# A minibinder for Arabidopsis stress-associated protein 12

The target is zinc finger AN1 domain-containing stress-associated protein 12 from Arabidopsis thaliana.

Target sequence: MAGGGTEAFPDLGEHCQDPDCKLLDFLPFTCDGCKLVFCLEHRSYKSHNCPKSDHGSRTVSICETCSIAIETTGFDEKGIKSLLEKHERSGDCDPNKKKKPTCPVKRCKEILTFANNLTCKYCGVKFCLKHRFPTDHVCNKKIINTAGTSSRWNERFMEALSLRNQKGCGRGSSVSSKSSPSVRSF

Starting binder sequence: QGLNKEYTVTESDIEQASSRILEAFESGKLPYAILDKMFERYKMLMDQYYLLLQAQGISESEIYIIFEEQKDKKEEINELVEKVKNQ

The predicted pose of the binder on its target:
């Protein structure tokens, strides 16, 4: 629990408990089998050779024709090929579903996925992560009627934002990885 | 290489990610760049869990119900990241 952090951020994050990794990760994972803590790359049962999981990792293949996810858990390479062929013949394989919306910013090719899909509260248009803020796109700020409601902010977060201003955001704490020898897991 | 990818993301992983991001905001210690990277991973976990549910045959409407709370948290966290960026 209190085993994470760097010299700059001693109370935040955790070190990957894979013996060959040990990198700091600010969003680590606790394995439900062995209860050890891992970075993104070592979170799967296979990647850290979990001794306590009876569960194999789930596997998924994406159909190249329609982009639908197909569960392949427990199948070898031949079985996976057979599952994909069965899906393609099933009548549920619709090539038109492969068409996915993209970020509307000129020259941006980012696909708007289930979660990489953020609505600008000022213009109402959906953007990718890189262009979600009004300074990152051509923002027509006419659509939003969210005039001044702060009910989504709880007192704890408003206090934290105030403390950041009081401490001089980025001034009292070292910026990021450059002042620390910790390896970036992100 | 393979088109076949391992997905081990659970709902608990997504809940823990949102909680850790909110703790990081409350601490006041992490710079915008790190908080934004944490948000990026949170979204990636949501995308991976979505694909896993889809692969299990769960309908789009049921997936959206499953994600209802996390969808609200994603929007809340995005607004907090914006506020930190603009400080």
């Amino acid at each position: 629990m209190a085993g994470g952090g760097t010299e700059a951020f001693p109370d935040l994050g955790e070190h990957c408990q894979d013996p060959d990794c040990k990198l700091l990760d600010f969003l680590p994972f606790t394995c439900d089998g062995c209860k050890l803590v891992f970075c993104l790359e070592h979170r799967s049962y296979k990647s850290h050779n979990c001794p306590k999981s009876d569960h194999g990792s789930r596997t998924v293949s994406i159909c190249e024709t329609c982009s639908i996810a197909i569960e392949t858990t427990g199948f070898d390479e031949k079985g996976i090929k057979s599952l994909l062929e069965k899906h393609e013949r099933s009548g549920d394989c619709d090539p038109n579903k492969k068409k996915k919306p993209t970020c509307p910013v000129k020259r941006c090719k980012e696909i708007l996925t289930f979660a990489n899909n953020l609505t600008c509260k000022y213009c109402g248009v959906k953007f990718c992560l890189k262009h979600r803020f009004p300074t990152d796109h051509v923002c027509n700020k006419k659509i939003i009627n969210t005039a001044g409601t702060s009910s989504r902010w709880n007192e704890r977060f408003m206090e934290a934002l105030s403390l950041r201003n009081q401490k001089g955001c980025g001034r009292g704490s070292s910026v990021s990885s450059k002042s620390s020898p910790s390896v970036r897991s992100f | 290489q393979g088109l076949n990818k391992e997905y081990t993301v659970t709902e608990s992983d997504i809940e823990q990610a949102s909680s850790r991001i909110l703790e990081a905001f409350e601490s006041g210690k992490l710079p915008y760049a790190i908080l934004d990277k944490m948000f990026e991973r949170y979204k990636m976990l949501m995308d991976q869990y979505y694909l896993l549910l889809q692969a299990q045959g769960i309908s789009e409407s049921e997936i959206y119900i499953i994600f209802e709370e996390q969808k609200d948290k994603k929007e809340e966290i995005n607004e907090l990241v914006e506020k930190v960026k603009n400080q």

All structures and effects on binding described here are computed predictions, plausible estimates rather than measurements.

## 1. D13E/S27L

When D13E/S27L is put into the starting binder, predicted affinity falls slightly, so the start remains the parent sequence. In the binder's first helix, E13 keeps the aspartate's contact with target F29 and adds a salt bridge to target R43. Binder position 27 only grazes the target as either serine or leucine. Elsewhere, binder E26 loses its salt bridge to target R156, which may offset the new pairing.

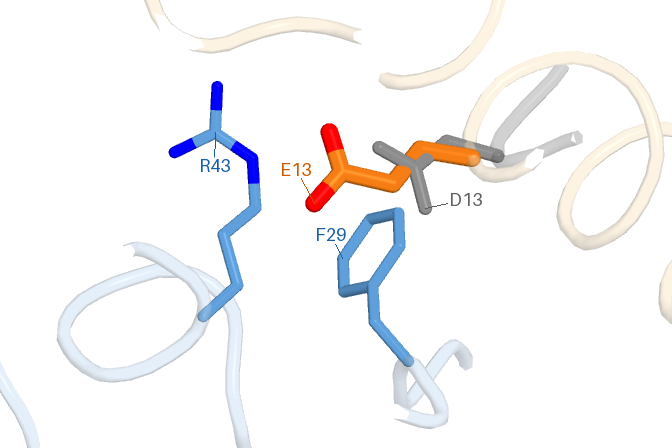
D13E beside target F29 and R43, with the old side chain gray, the new one orange and target residues blue. Here and below, any dashes link polar atoms that lie close in one sampled model; the text follows the consensus of the predictions, so the two can differ.

## 2. F67V/E79F

For F67V/E79F, the computed result is a loss of binding relative to the parent sequence, and the pair is dropped. Both replacements lie in the third helix. The smaller V67 still meets target F114, while position 79 exchanges target W153 for K121, N154 and M158. Reduced hydrophobic bulk at 67 or a poorly suited ring at 79 could be responsible.

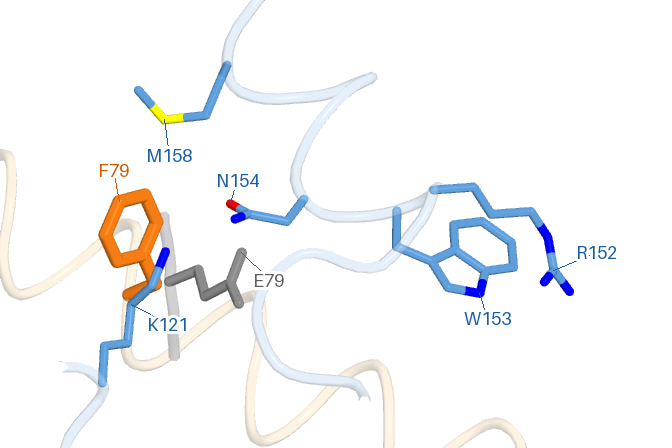
E79F with target K121, R152, W153, N154 and M158.

## 3. Q48E/V81L

Q48E/V81L is predicted to make the binder more potent, and this variant becomes the parent sequence. In the second helix, Q48 only brushes target R43, whereas the similarly sized but charged E48 forms a salt bridge with it. In the third helix, position 81 stays at the fringe of target R132 and F133. Charge pairing is the more visible explanation, but the larger leucine could also help by settling the binder's own packing.

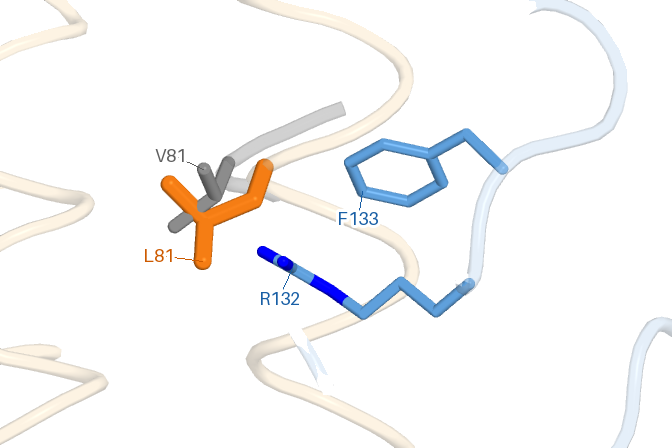
V81L near target R132 and F133.

## 4. Y7I/F25I

Carrying Y7I/F25I, the binder is essentially unchanged in modelled binding, and the parent sequence stays. Binder loop residue 7 keeps its main-chain hydrogen bond to target R58 and its contact with target V60, neither of which calls for an aromatic ring. In the first helix, I25 gives up the phenylalanine's contact with target F157, without evident net cost.

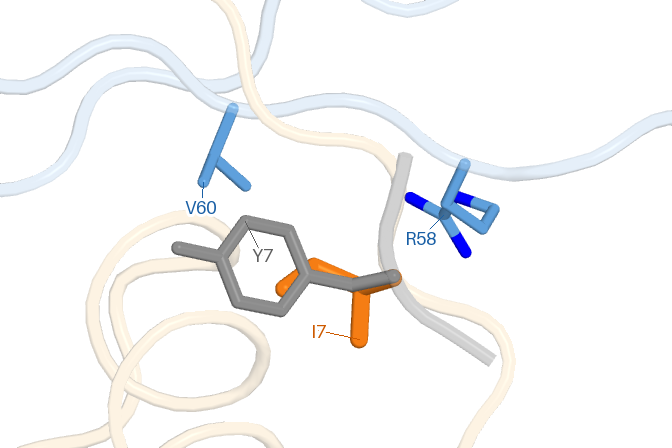
Y7I against target R58 and V60.

## 5. L51Y/E79Q

With L51Y/E79Q in the binder, predicted affinity holds, and neither replacement is kept. In the second helix, Y51 rests on target I62 and A69 as leucine does, adding a hydrogen bond to target K100. Binder Q79 trades a salt bridge with target K121 for hydrogen bonds to target R152 and the G148 backbone. Such bonds compete with water, which may explain why they bring no advantage.

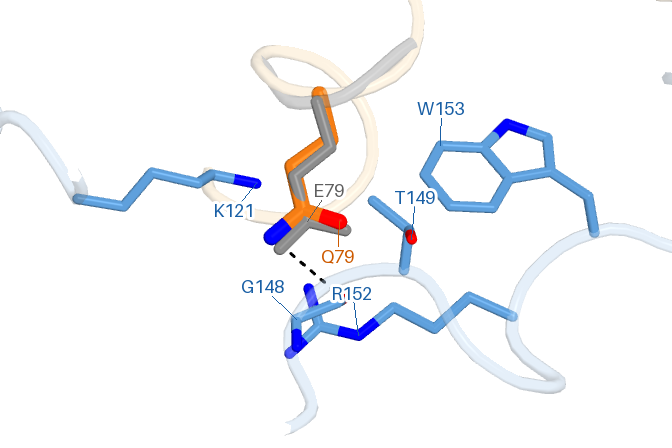
E79Q among target K121, G148, T149, R152 and W153.

## 6. Y7I/K71L

Modelled binding of Y7I/K71L shows a slight gain over the parent sequence, and both replacements are carried forward. Binder I7 again preserves the contacts with target R58 and V60. In the third helix, K71 scarcely reaches target F114, whereas L71 settles against its ring. A nonpolar side chain suits that aromatic surface and plausibly contributes, although K71L is not tested alone.

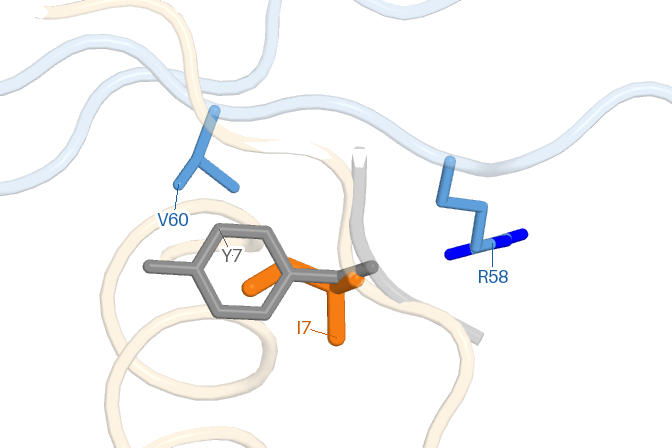
Y7I alongside target R58 and V60.

## 7. N4P/K74M

N4P/K74M is expected to leave the binder about as potent as the parent sequence, which is retained. In the binder's short strand, proline keeps the contact with target I80 but loses asparagine's hydrogen bonds to target S61 and T72. In the third helix, K74 bonds to the backbone of target A115 and N117, whereas M74 lies against target F157. The pose also shifts, so new contacts may compensate for the lost bonds.

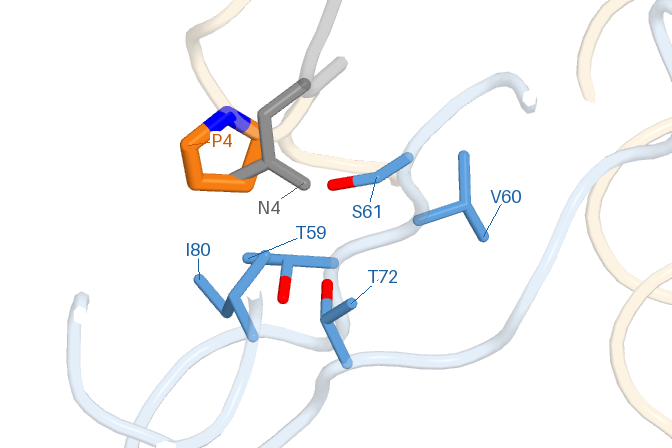
N4P with target T59, V60, S61, T72 and I80, the old binder superimposed on the new pose.

## 8. E48Q/Y64L

Bearing E48Q/Y64L, the binder is about level with the parent sequence in predicted binding, and the pair is set aside. Restoring Q48 removes the salt bridge to target R43, while L64 in the third helix maintains tyrosine's contact with target F114. Either the bridge matters less than round 3 suggests, or the leucine makes up for its loss.

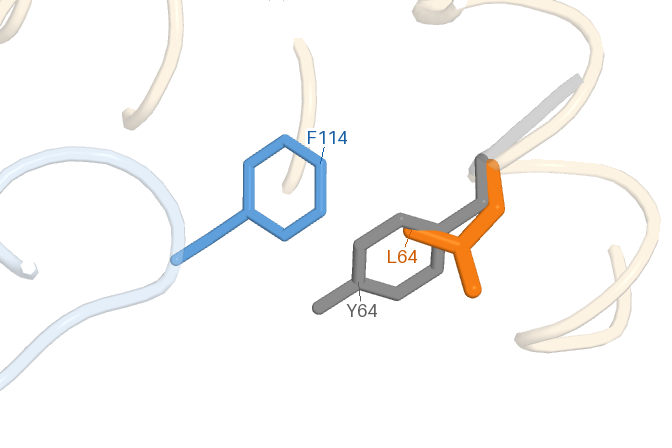
Y64L against target F114.

## 9. L30Y/L80Y

When L30Y/L80Y is introduced, computed affinity stays about the same, and the parent sequence stands. Binder loop residue 30 still touches target F9 and L12 and keeps its backbone bond to target R164, but loses target F26. In the third helix, Y80 retains target F157 and adds hydrogen bonds to target S151 and the W153 backbone. The gains and losses may cancel.

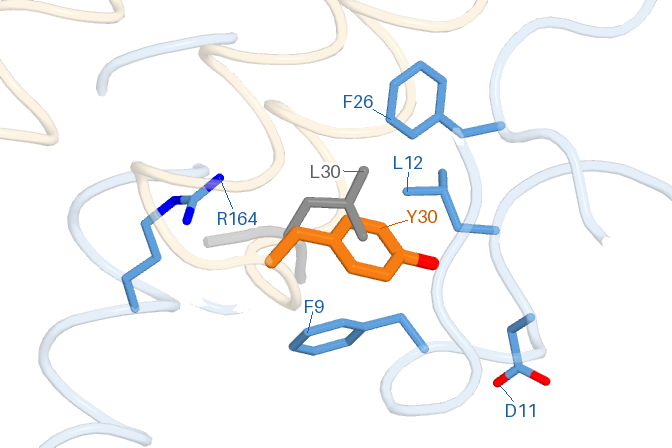
L30Y among target F9, D11, L12, F26 and R164.

## 10. E6T/F67L

The binding prediction for E6T/F67L is parity with the parent sequence, so neither is adopted. In the binder's strand, the shorter T6 loses glutamate's hydrogen bond to target S57. Binder L67 continues to press on target F114, suggesting that this position can do without an aromatic ring.

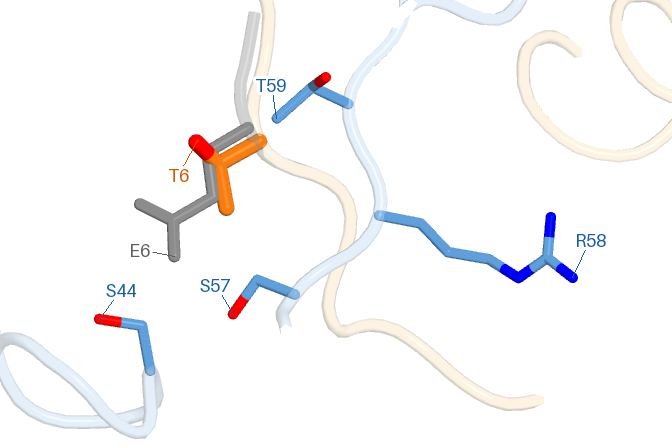
E6T near target S44, S57, R58 and T59.

## 11. K37W/E82M

K37W/E82M leaves the binder about equally potent in the prediction, and the parent sequence is kept. In the second helix, K37 lies against target F186, but the bulkier tryptophan only skims that region. In the third helix, M82 keeps the contact with target F133 while forfeiting a salt bridge to target K121. Added hydrophobicity yields no new firm contact at either position.

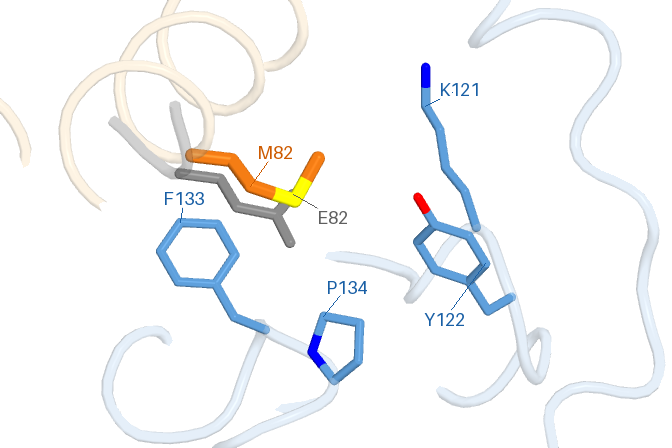
E82M with target K121, Y122, F133 and P134.

## 12. P31Q/A55Y

Carrying P31Q/A55Y, the binder is slightly impaired in predicted binding, and the pair is discarded. In the binder's loop, Q31 reaches target K178 and S179, where proline hardly engages the target. In the second helix, A55 nestles against target V60, A69, I70 and E71; tyrosine adds hydrogen bonds to target R58 and E71 but loses I70. Binder L52 also parts from target R58. Crowding by the ring or loss of proline's rigidity could outweigh the new bonds.

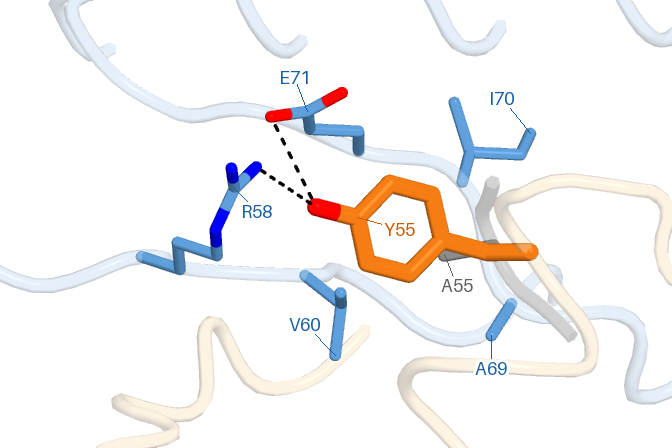
A55Y among target R58, V60, A69, I70 and E71.

## 13. L3T/Y50L

Putting L3T/Y50L into the binder lowers modelled affinity slightly, leaving the parent sequence in place. Binder residue 3, near the amino terminus, is peripheral in either form, and residue 50 in the second helix still contacts target F114. These local contacts do not explain the decline.

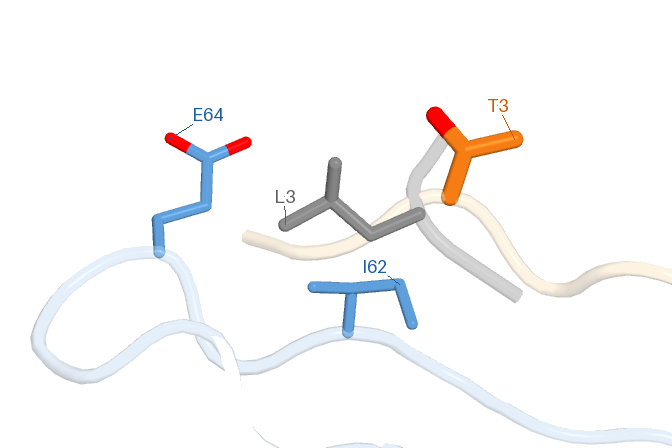
L3T near target I62 and E64.

## 14. N4K/F67M

For N4K/F67M, computed binding is on a par with the parent sequence, and neither replacement is retained. Binder K4 lies along target T59 and I80 without asparagine's hydrogen bonds, and M67 preserves the contact with target F114. Together with rounds 7 and 10, this suggests some latitude at both positions.

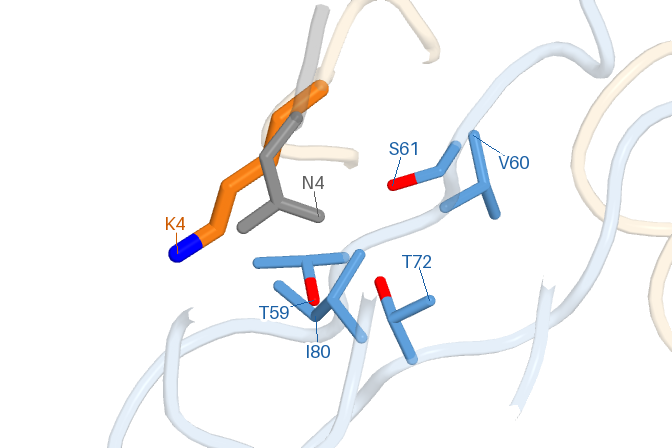
N4K with target T59, V60, S61, T72 and I80.

## 15. E40Y/K43A

E40Y/K43A is predicted to render the binder slightly more potent than the parent sequence, and both replacements are kept. In the second helix, Y40 retains the contact with target L129 and adds a hydrogen bond to the backbone of target K130. Binder A43 still touches target A115 but gives up lysine's contacts with target N116, L118 and L129. Removing charged groups beside these leucines may ease burial, though the two effects cannot be separated.

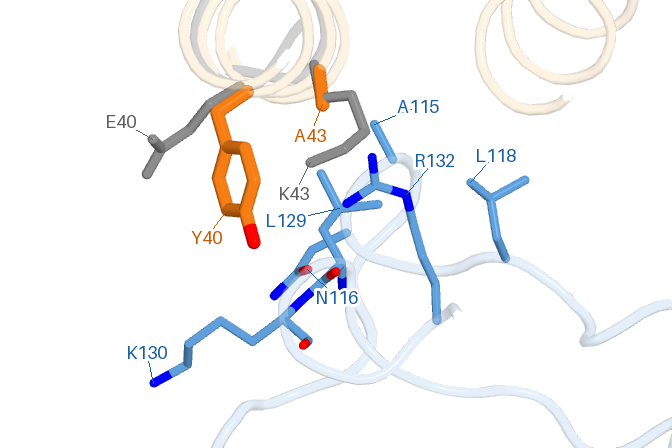
K43A and E40Y with target A115, N116, L118, L129, K130 and R132.

## The resulting design

The best design is that of round 15, carrying Y7I/E40Y/K43A/Q48E/K71L/V81L. It is predicted to bind far better than the start, with a confidently modelled interface.

Final binder sequence: QGLNKEITVTESDIEQASSRILEAFESGKLPYAILDKMFYRYAMLMDEYYLLLQAQGISESEIYIIFEEQLDKKEEINELLEKVKNQ

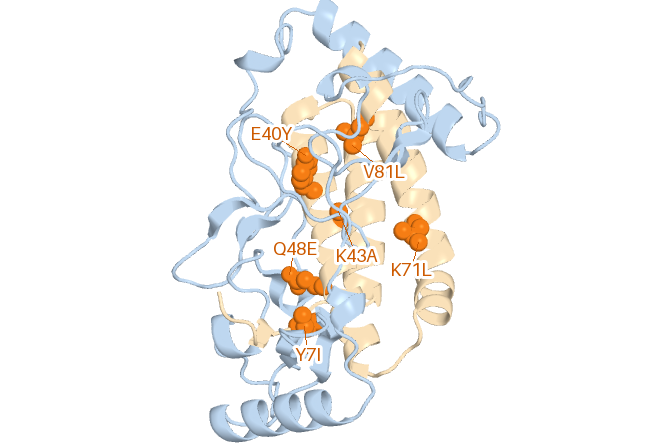
The whole final complex, with the target pale blue, the binder pale orange and side chains that differ from the start as orange spheres.

## What the target asks of a binder

The predictions favor nonpolar cover for the target's hydrophobic patches. Binder Y50, I63, Y64, F67 and L71 surround target F114, with leucine apparently tolerated at 64 and leucine or methionine at 67. Binder L30, I34 and M38 cover the patch formed by target F9, F26 and L27, while binder L80 and V84 meet target F157. Near target A115 and L129, the favored combination is tyrosine at binder position 40 with alanine at 43.

Polar contacts complete the modelled interface. The backbone of binder residues 5 and 7 pairs with target V60 and R58, and binder D47 bonds to the target's T113–A115 loop. Acidic binder residues 26, 36 and 48 face target R156, R132 and R43, and basic residues 41 and 85 face target D25 and D136. Most of these positions are never varied, so their importance is inferred from structure.

The combinations to avoid, according to the predictions, are F67V/E79F and, more mildly, D13E/S27L, P31Q/A55Y and L3T/Y50L. Extra bulk or an extra hydrogen bond is no assurance of a gain. The favored design keeps position 55 small, pairs glutamate at 48 with leucine at 81, and sets uncharged side chains at 40, 43 and 71 against nonpolar parts of the target.